# Substitutions in a minibinder against a DUF1636 domain-containing protein

The target is a DUF1636 domain-containing protein from Alphaproteobacteria.

Target sequence: MSESCRPRLIICTTCRAGHALEEGAATPGARLHAALERVIEDAGAPVELQATACLANCDRGCSGAIAMRGKWTYLLGLLSPEHAADLLAYSAAYAASASGTVLPSRRPASLQRMVMGRVPPLEPAR

Starting binder sequence: GKTYIIKETDKGFFIVDPRDRKLKIYRMYDEEMDEESFSVYSKNGDLLAVMSYDFAAKNIKKLKEKFKGMSKSEALNKVISLFLRIIELS

Folding the sequences together gives this model.
């Protein structure tokens, strides 16, 4: 069984961010996921992108999570499709941090308040 | 239905399950969120989760608005359970 050596960035693709959608329009969460696919591919970033549903409260922003073996797991909110590049930069800082901690002042400015919760590592790094 | 007792203190809340499970919930400053947060502990003292106060409060309010008759303790318990389940899925 291979272990993930990359951070896993999880995006809720059903998130409407409190917005009614026109026929055929992608949800804000789906748009964020697509934007992340592009920036990850363009940068060749070692990030595993994953779609899911029903992550968290979809008030005025998209929801997501970031996890990696041996690190804290963070629930993210207040996201939008315009945050894709910043979120990728954050994921690199997260991966470089032994515990996964990236204090607010060290996050991209647009993402300083995105953390809605955190859970201690469920498994050791090994 | 199950009955949970919630005690509110100047340091936070905790949930008492009379059957044998207890969570201790403290309202404390959290440097990673740079705000007041709820720290959720098992009865054995293990930290299970830290949750933004604003996130918890907003969701409790929304639950009580959507489900007439839901107590504050029921709403809080649902928010904690949802939060922990979402994190576990990741």
């Amino acid at each position: 069984m291979s272990e993930s050596c990359r951070p896993r960035l999880i995006i809720c693709t059903t998130c409407r961010a409190g917005h009614a959608l026109e026929e055929g329009a992608a949800t804000p969460g789906a748009r964020l996921h697509a934007a992340l696919e592009r920036v990850i591919e363009d940068a060749g970033a070692p990030v595993e992108l994953q779609a899911t549903a029903c992550l968290a409260n979809c008030d005025r922003g998209c929801s997501g999570a970031i996890a990696m073996r041996g690190k804290w797991t963070y629930l993210l909110g207040l996201l939008s499709p315009e945050h894709a590049a910043d979120l990728l930069a954050y994921s690199a800082a997260y991966a470089a941090s032994a515990s996964g901690t990236v204090l607010p002042s060290r996050r991209p400015a647009s993402l300083q308040r995105m953390v809605m919760g955190r859970v201690p590592p469920l498994e050791p790094a090994r | 239905g199950k009955t949970y007792i919630i005690k509110e203190t100047d340091k936070g809340f905790f949930i008492v399950d009379p059957r044998d499970r207890k969570l201790k919930i403290y309202r404390m400053y959290d440097e990673e969120m740079d705000e007041e947060s709820f720290s959720v502990y098992s009865k054995n003292g293990d930290l299970l989760a830290v949750m933004s106060y604003d996130f918890a409060a907003k969701n409790i309010k929304k639950l009580k608005e959507k489900f007439k008759g839901m107590s504050k303790s029921e709403a809080l318990n649902k928010v904690i359970s949802l939060f922990l389940r979402i994190i576990e899925l990741s």

Every structure and every effect of a sequence change described here is a computed prediction, not a measurement.

## Design 1: p.Glu31Val + p.Ser90Glu

Together, p.Glu31Val and p.Ser90Glu are expected to reduce affinity sharply, so the starting binder stays. In that binder, loop residue Glu31 grazes the target's Leu103 and Pro104, and the backbone of the terminal Ser90 hydrogen-bonds to the target's Arg8. The variant cannot be placed reliably on the target, leaving it unclear which substitution is responsible.

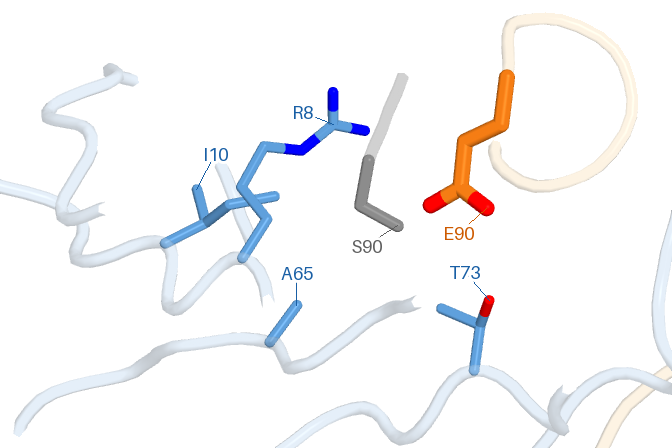
The p.Ser90Glu substitution is laid onto the starting pose near target Arg8, Ile10, Ala65 and Thr73, with the old side chain gray, the new one orange and target residues blue. Only one of the repeated predictions is pictured each time, with dashes for its possible hydrogen bonds; some don't hold up in repeat predictions, and the text doesn't count them.

## Design 2: p.Lys62Arg

Affinity is expected to stay about the same with p.Lys62Arg, which is not kept. Lys62, in the binder's first helix, only brushes the target's Asp59, while arginine rests against the target's Asn57. The swap preserves the positive charge and seems merely to trade one peripheral contact for another.

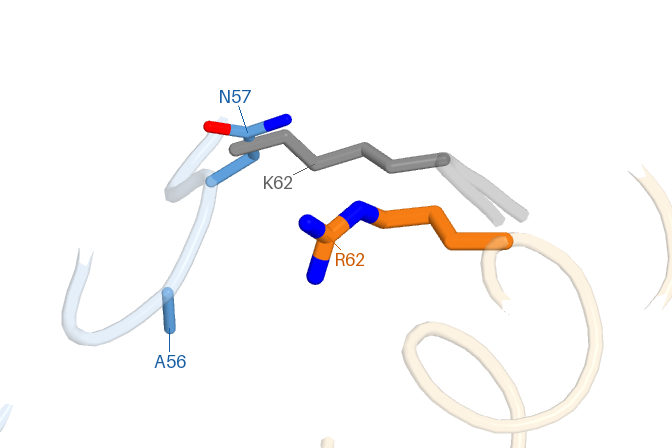
The p.Lys62Arg substitution is shown with target Ala56 and Asn57.

## Design 3: p.Leu47Gly + p.Val50Trp

A large loss of affinity is expected from p.Leu47Gly + p.Val50Trp, and both are discarded. The binder's Leu47, in a loop, lies against target Pro120. Val50, in the binder's fourth strand, touches target Arg118 and pairs with it backbone to backbone. The variant has no dependable bound structure. Glycine removes a hydrophobic side chain and tryptophan may crowd the paired strands, so either could be at fault.

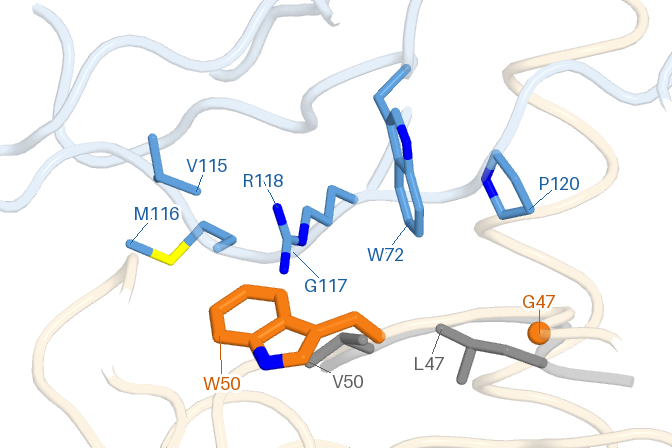
The p.Val50Trp and p.Leu47Gly substitutions are shown with target Trp72, Arg118 and Pro120.

## Design 4: p.Val50Ile

The substitution p.Val50Ile is expected to enhance affinity, making this the best design so far. Isoleucine keeps valine's backbone hydrogen bond and contact with target Arg118, and also reaches target Trp72. Elsewhere, the binder's Phe83 gains a contact with Arg118. Both valine and isoleucine are branched at the beta carbon and suit a strand, so the extra carbon probably fills space without disturbing the pairing.

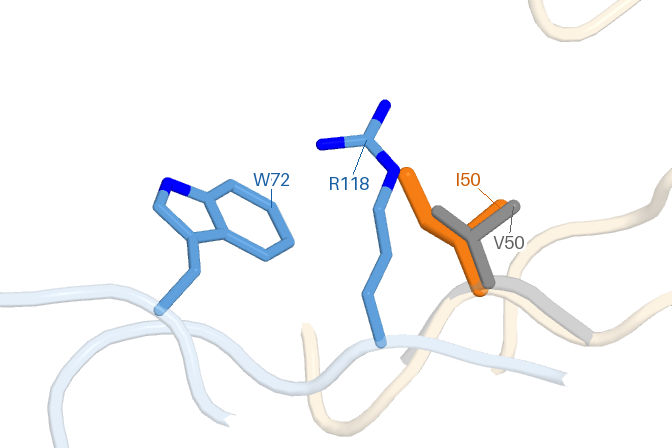
The p.Val50Ile substitution is shown with target Trp72 and Arg118.

## Design 5: p.Ile50Trp + p.Lys58Asp

Combining p.Ile50Trp with p.Lys58Asp is expected to reduce affinity greatly, and Design 4 remains the best design so far. No trustworthy complex emerges. Aspartate at position 58, in the binder's first helix, might seem helpful because Lys58 sits near the like-charged Arg60 of the target. However, the design also replaces the isoleucine that fits against target Trp72 and Arg118. Both designs containing Trp50 lose a reliable pose, which casts suspicion on its bulk, although neither tests it alone.

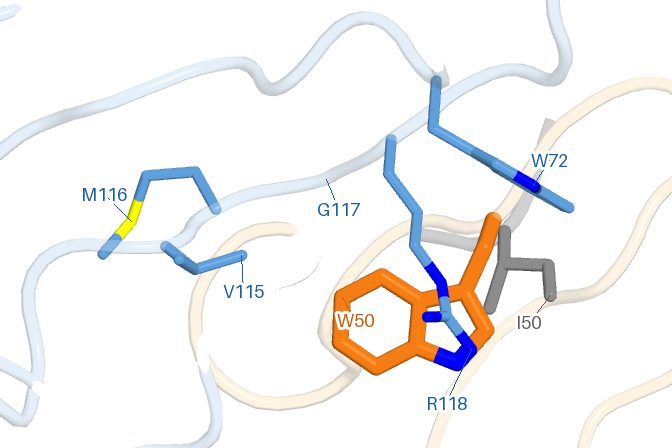
The p.Ile50Trp substitution is shown with target Trp72 and the stretch from Val115 to Arg118.

## Design 6: p.Met33Ile + p.Ile87Met

The pair p.Met33Ile + p.Ile87Met is expected to enhance affinity, and both join Ile50 in the best design so far. In a binder loop, Ile33 covers the same target residues as the methionine did: Val115, Met116 and Gly117. In the second helix, Ile87 touched target Val119, whereas the longer, more flexible methionine also reaches Thr73 and Leu122. The binder's Asp34 and Leu82 gain contacts with target Pro104 and Ala56, respectively. Broader packing may explain the gain, but neither substitution can be credited separately.

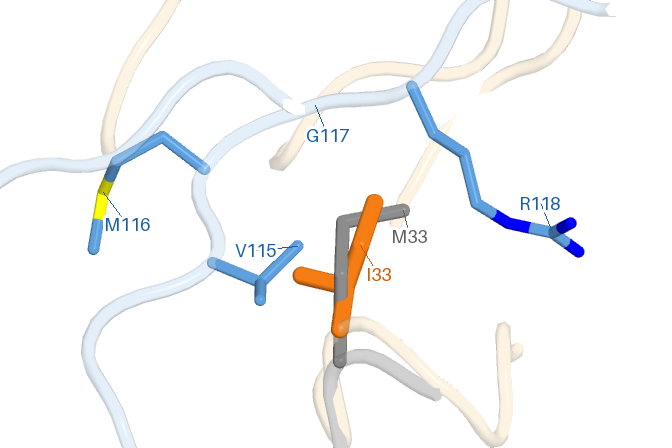
The p.Met33Ile substitution is shown with target Val115, Met116, Gly117 and Arg118.

## Design 7: p.Glu32Asp

Shortening a binder loop residue with p.Glu32Asp is expected to reduce affinity, so it is dropped. Glu32 hydrogen-bonds to the target's Tyr74 and Thr101, forms a salt bridge with Arg118, and uses its backbone to bond to Arg107. Aspartate retains most of this network but no longer reaches Thr101, and the binder's Ile33 loses contact with target Val115. Length therefore appears to matter here even when charge is preserved.

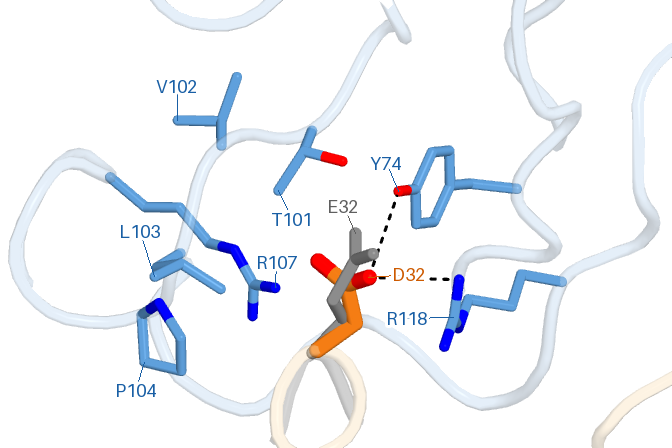
The p.Glu32Asp substitution is shown with target Tyr74, Thr101, Arg107 and Arg118.

## Design 8: p.Leu89His

No real change in affinity is expected from p.Leu89His, and leucine stays. In the best design so far, Leu89 sits in the binder's tail and makes a backbone hydrogen bond to target Arg8. Histidine only skims Arg8, and the binder's Ile86 loses contact with target Leu75. These contacts seem dispensable.

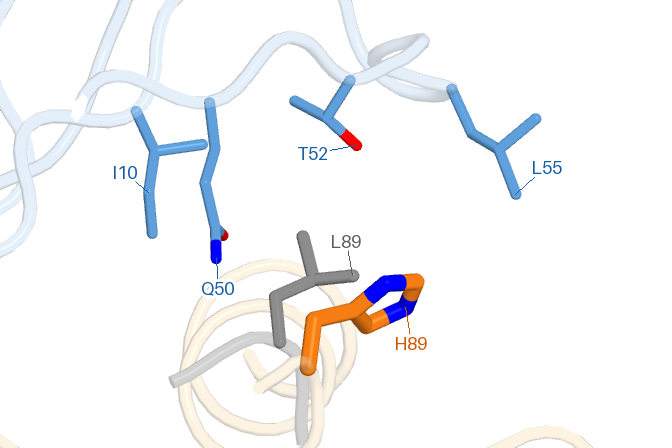
The p.Leu89His substitution is shown with target Ile10, Gln50, Thr52 and Leu55.

## Design 9: p.Leu89Ile

Predicted affinity holds steady with p.Leu89Ile, which is not adopted. Isoleucine preserves the tail's backbone bond to target Arg8 and adds a hydrophobic contact with target Ile10. Since neither adding nor losing contacts at this position shifts the outcome, the tail probably contributes little.

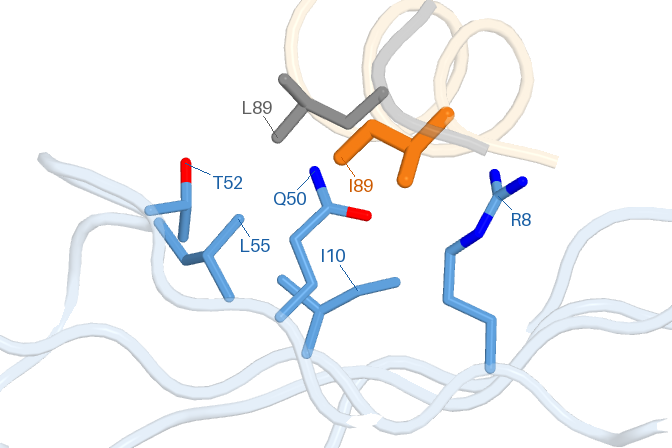
The p.Leu89Ile substitution is shown with target Arg8, Ile10 and Leu55.

## Design 10: p.Glu31Asp

The substitution p.Glu31Asp is expected to leave affinity essentially unchanged and is not carried forward. The binder's Glu31 now leans on target Leu103, while the shorter aspartate makes only glancing contact with Leu103 and Pro104. The same shortening is costly at position 32, probably because that side chain makes specific hydrogen bonds and this one does not.

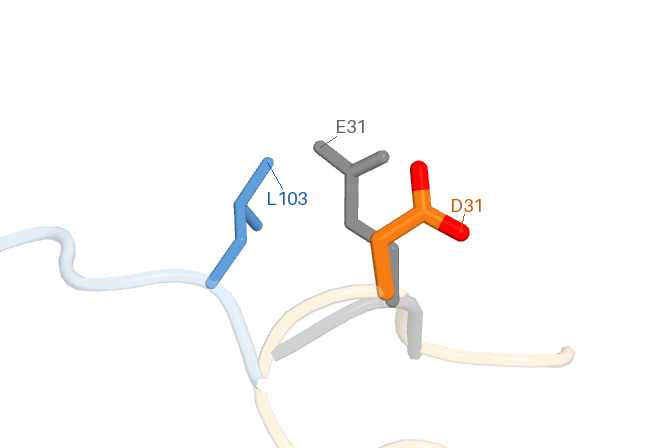
The p.Glu31Asp substitution is shown with target Leu103.

## Design 11: p.Met87His

With p.Met87His, expected affinity is much the same, and methionine is retained. The more polar histidine keeps only target Leu122 as a partner, giving up Thr73 and Val119. This tolerance in the binder's second helix cautions against attributing the gain in Design 6 to methionine's extra reach.

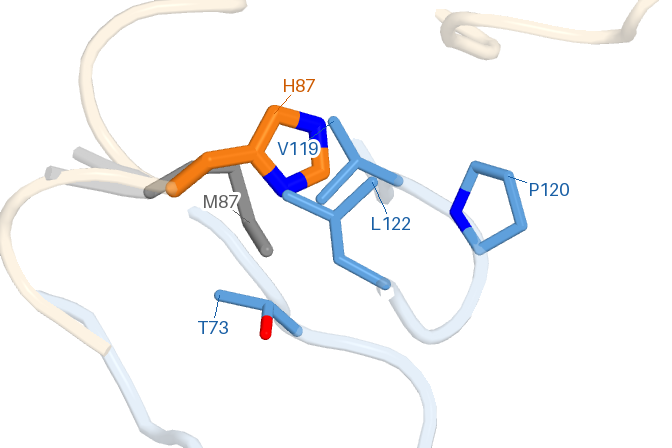
The p.Met87His substitution is shown with target Thr73, Val119, Pro120 and Leu122.

## Design 12: p.Phe83Met

Little difference in affinity is expected for p.Phe83Met, so phenylalanine stays. From the binder's second helix, Phe83 lies against target Leu75, Gly117 and Val119. Methionine keeps the first two and touches Arg118 in place of Val119, while the binder's Leu47 loses a contact with target Trp72. A sizeable hydrophobic side chain appears sufficient here, with or without a ring.

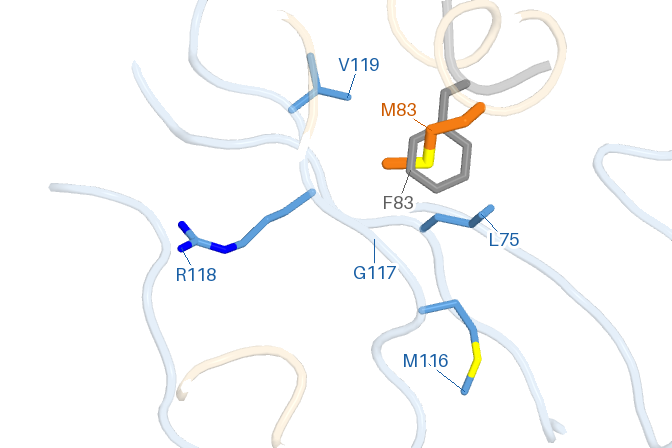
The p.Phe83Met substitution is shown with target Leu75, Gly117, Arg118 and Val119.

## Design 13: p.Glu31Asp + p.Lys62Arg

Paired, p.Glu31Asp and p.Lys62Arg are expected to have no appreciable effect on affinity, and neither is kept. The binder's Asp31 again loosens the contact with target Leu103. Lys62 forms a salt bridge with target Asp59 in the best design so far, whereas arginine merely brushes Asn57 and Asp59. The binder's Leu47 also parts from target Trp72. The result matches what each substitution does alone.

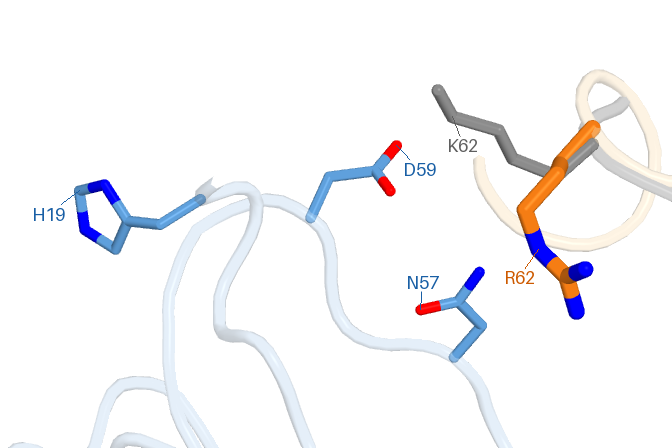
The p.Lys62Arg substitution is shown with target His19, Asn57 and Asp59.

## Design 14: p.Glu32Phe

Introducing p.Glu32Phe is expected to reduce affinity, and glutamate is retained. The ring contacts target Tyr74, Thr101, Leu103 and Arg118, and the backbone bond to Arg107 survives. Phenylalanine, however, cannot make glutamate's side-chain hydrogen bonds or its salt bridge with Arg118. Elsewhere, the binder's Ile33 and Asn59 gain contacts and its Lys62 loses the bridge to target Asp59. Added packing apparently cannot replace the polar network at position 32.

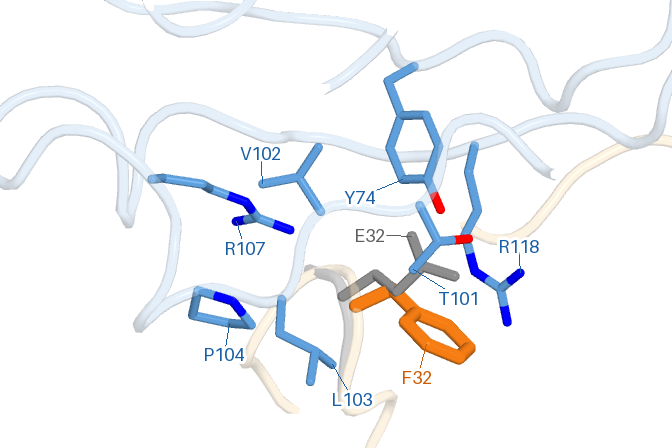
The p.Glu32Phe substitution is shown with target Tyr74, Thr101, Leu103, Arg107 and Arg118.

## Design 15: p.Lys62Thr

Affinity is expected to remain level with p.Lys62Thr, which is set aside. The short, uncharged threonine gives up the salt bridge to target Asp59 and makes no consistent contact, while the binder's Leu89 picks up target Ile10. Lysine, arginine and threonine all fare alike, suggesting that this bridge adds little, as is common when water can compete for the charges.

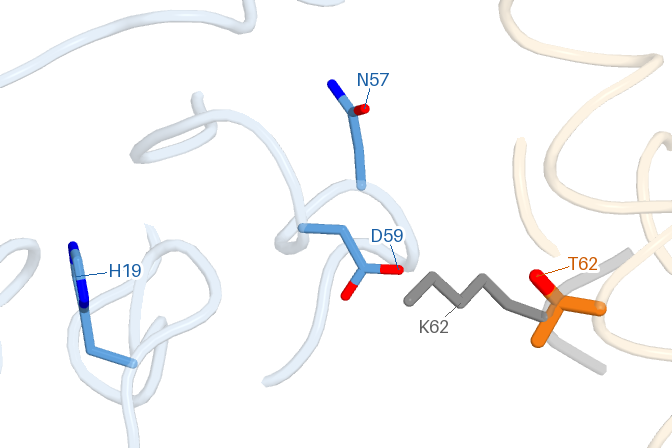
The p.Lys62Thr substitution is shown with target His19, Asn57 and Asp59.

## Design 16: p.Glu35Met

The substitution p.Glu35Met is expected to enhance affinity and becomes part of the best design so far. Its own contacts do not explain why: in the binder's third strand, glutamate and methionine both just graze target Arg113. Elsewhere, the binder's Ser52 gains a hydrogen bond to the backbone of target Met116, and its Met87 and Leu89 reach target Tyr74 and Ile10, respectively. The binder's Leu47 and Phe55 lose their respective contacts with target Trp72 and Met116. The benefit may be indirect, through a small shift in how the binder sits.

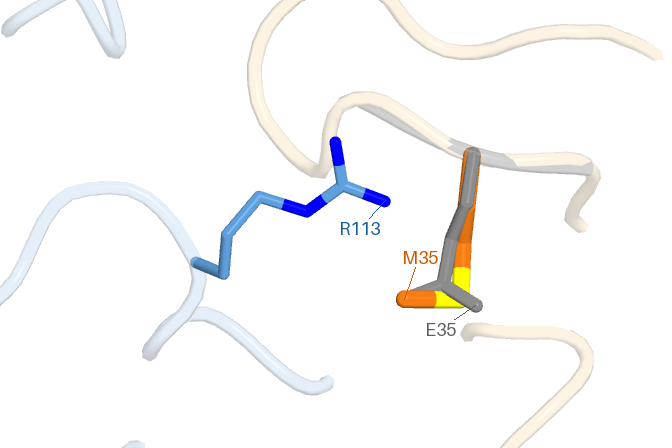
The p.Glu35Met substitution is shown with target Arg113.

## Design 17: p.Glu32Asp + p.Lys58Glu

Taken together, p.Glu32Asp and p.Lys58Glu are expected to reduce affinity, so neither is kept. The binder's Asp32 again falls short of target Thr101, though it adds a salt bridge with Arg107. Glu58 escapes lysine's like-charge encounter with target Arg60 and hydrogen-bonds to the backbone of target Asp59, but now sits near that residue's negative charge. In the binder's tail, the bond to target Arg8 passes from Leu89 to Ser90. Asp32 is unfavorable alone and may account for the loss, leaving the effect of Glu58 uncertain.

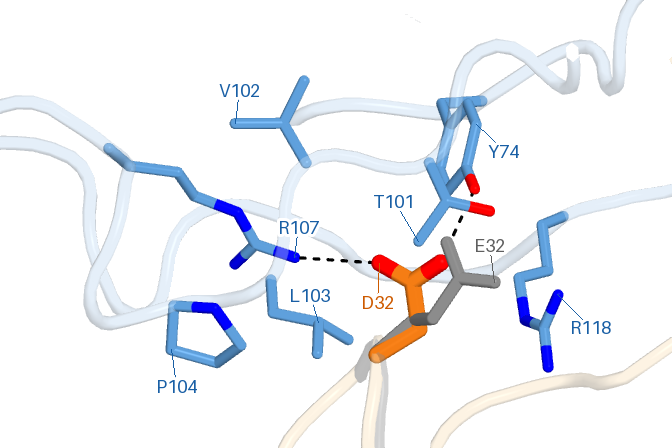
The p.Glu32Asp substitution is shown with target Tyr74, Thr101, Arg107 and Arg118.

## The resulting binder

The best design overall is Design 16, carrying p.Met33Ile + p.Glu35Met + p.Val50Ile + p.Ile87Met. Its complex is modelled with confidence, and the substitutions together are expected to enhance affinity greatly over the starting binder.

Final binder sequence: GKTYIIKETDKGFFIVDPRDRKLKIYRMYDEEIDMESFSVYSKNGDLLAIMSYDFAAKNIKKLKEKFKGMSKSEALNKVISLFLRIMELS

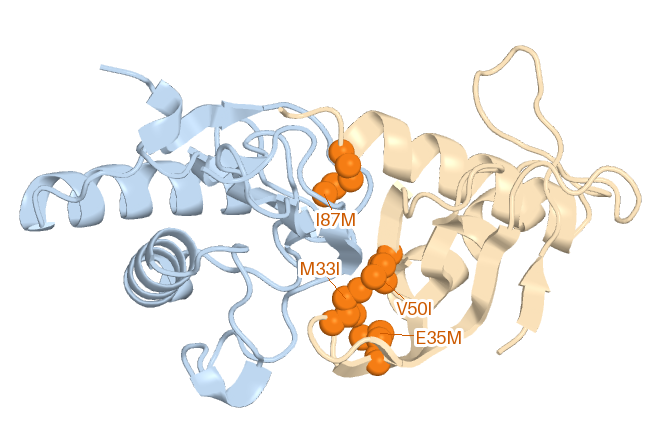
The final complex shows the target in pale blue and the binder in pale orange, with side chains that differ from the start as orange spheres.

## What this target wants from a binder

The predictions favor a binder built around the target strand from Met116 to Val119. Binder positions 50 and 52 pair with its backbone, and Asp30 and Glu32 form salt bridges with its Arg118. At position 50, isoleucine is preferred to valine, apparently because it also reaches target Trp72. At position 32, glutamate has both the charge and the length to link target Tyr74, Thr101 and Arg118.

Around this center, the modelled interface uses hydrophobic side chains: binder Ile33 against target Val115 and Gly117, and binder Phe55, Phe83 and Met87 around target Leu75. Ile33 and Met87 are favored as a pair, although position 87 also accepts histidine, and position 83 accepts methionine. Met35 is favored for reasons that remain unclear. Binder positions 62 and 89 tolerate varied side chains, and position 31 accepts either acid.

The predictions argue against shortening Glu32 or replacing it with an aromatic ring. They also disfavor p.Glu31Val + p.Ser90Glu and both designs with tryptophan at position 50, though those substitutions appear only in pairs.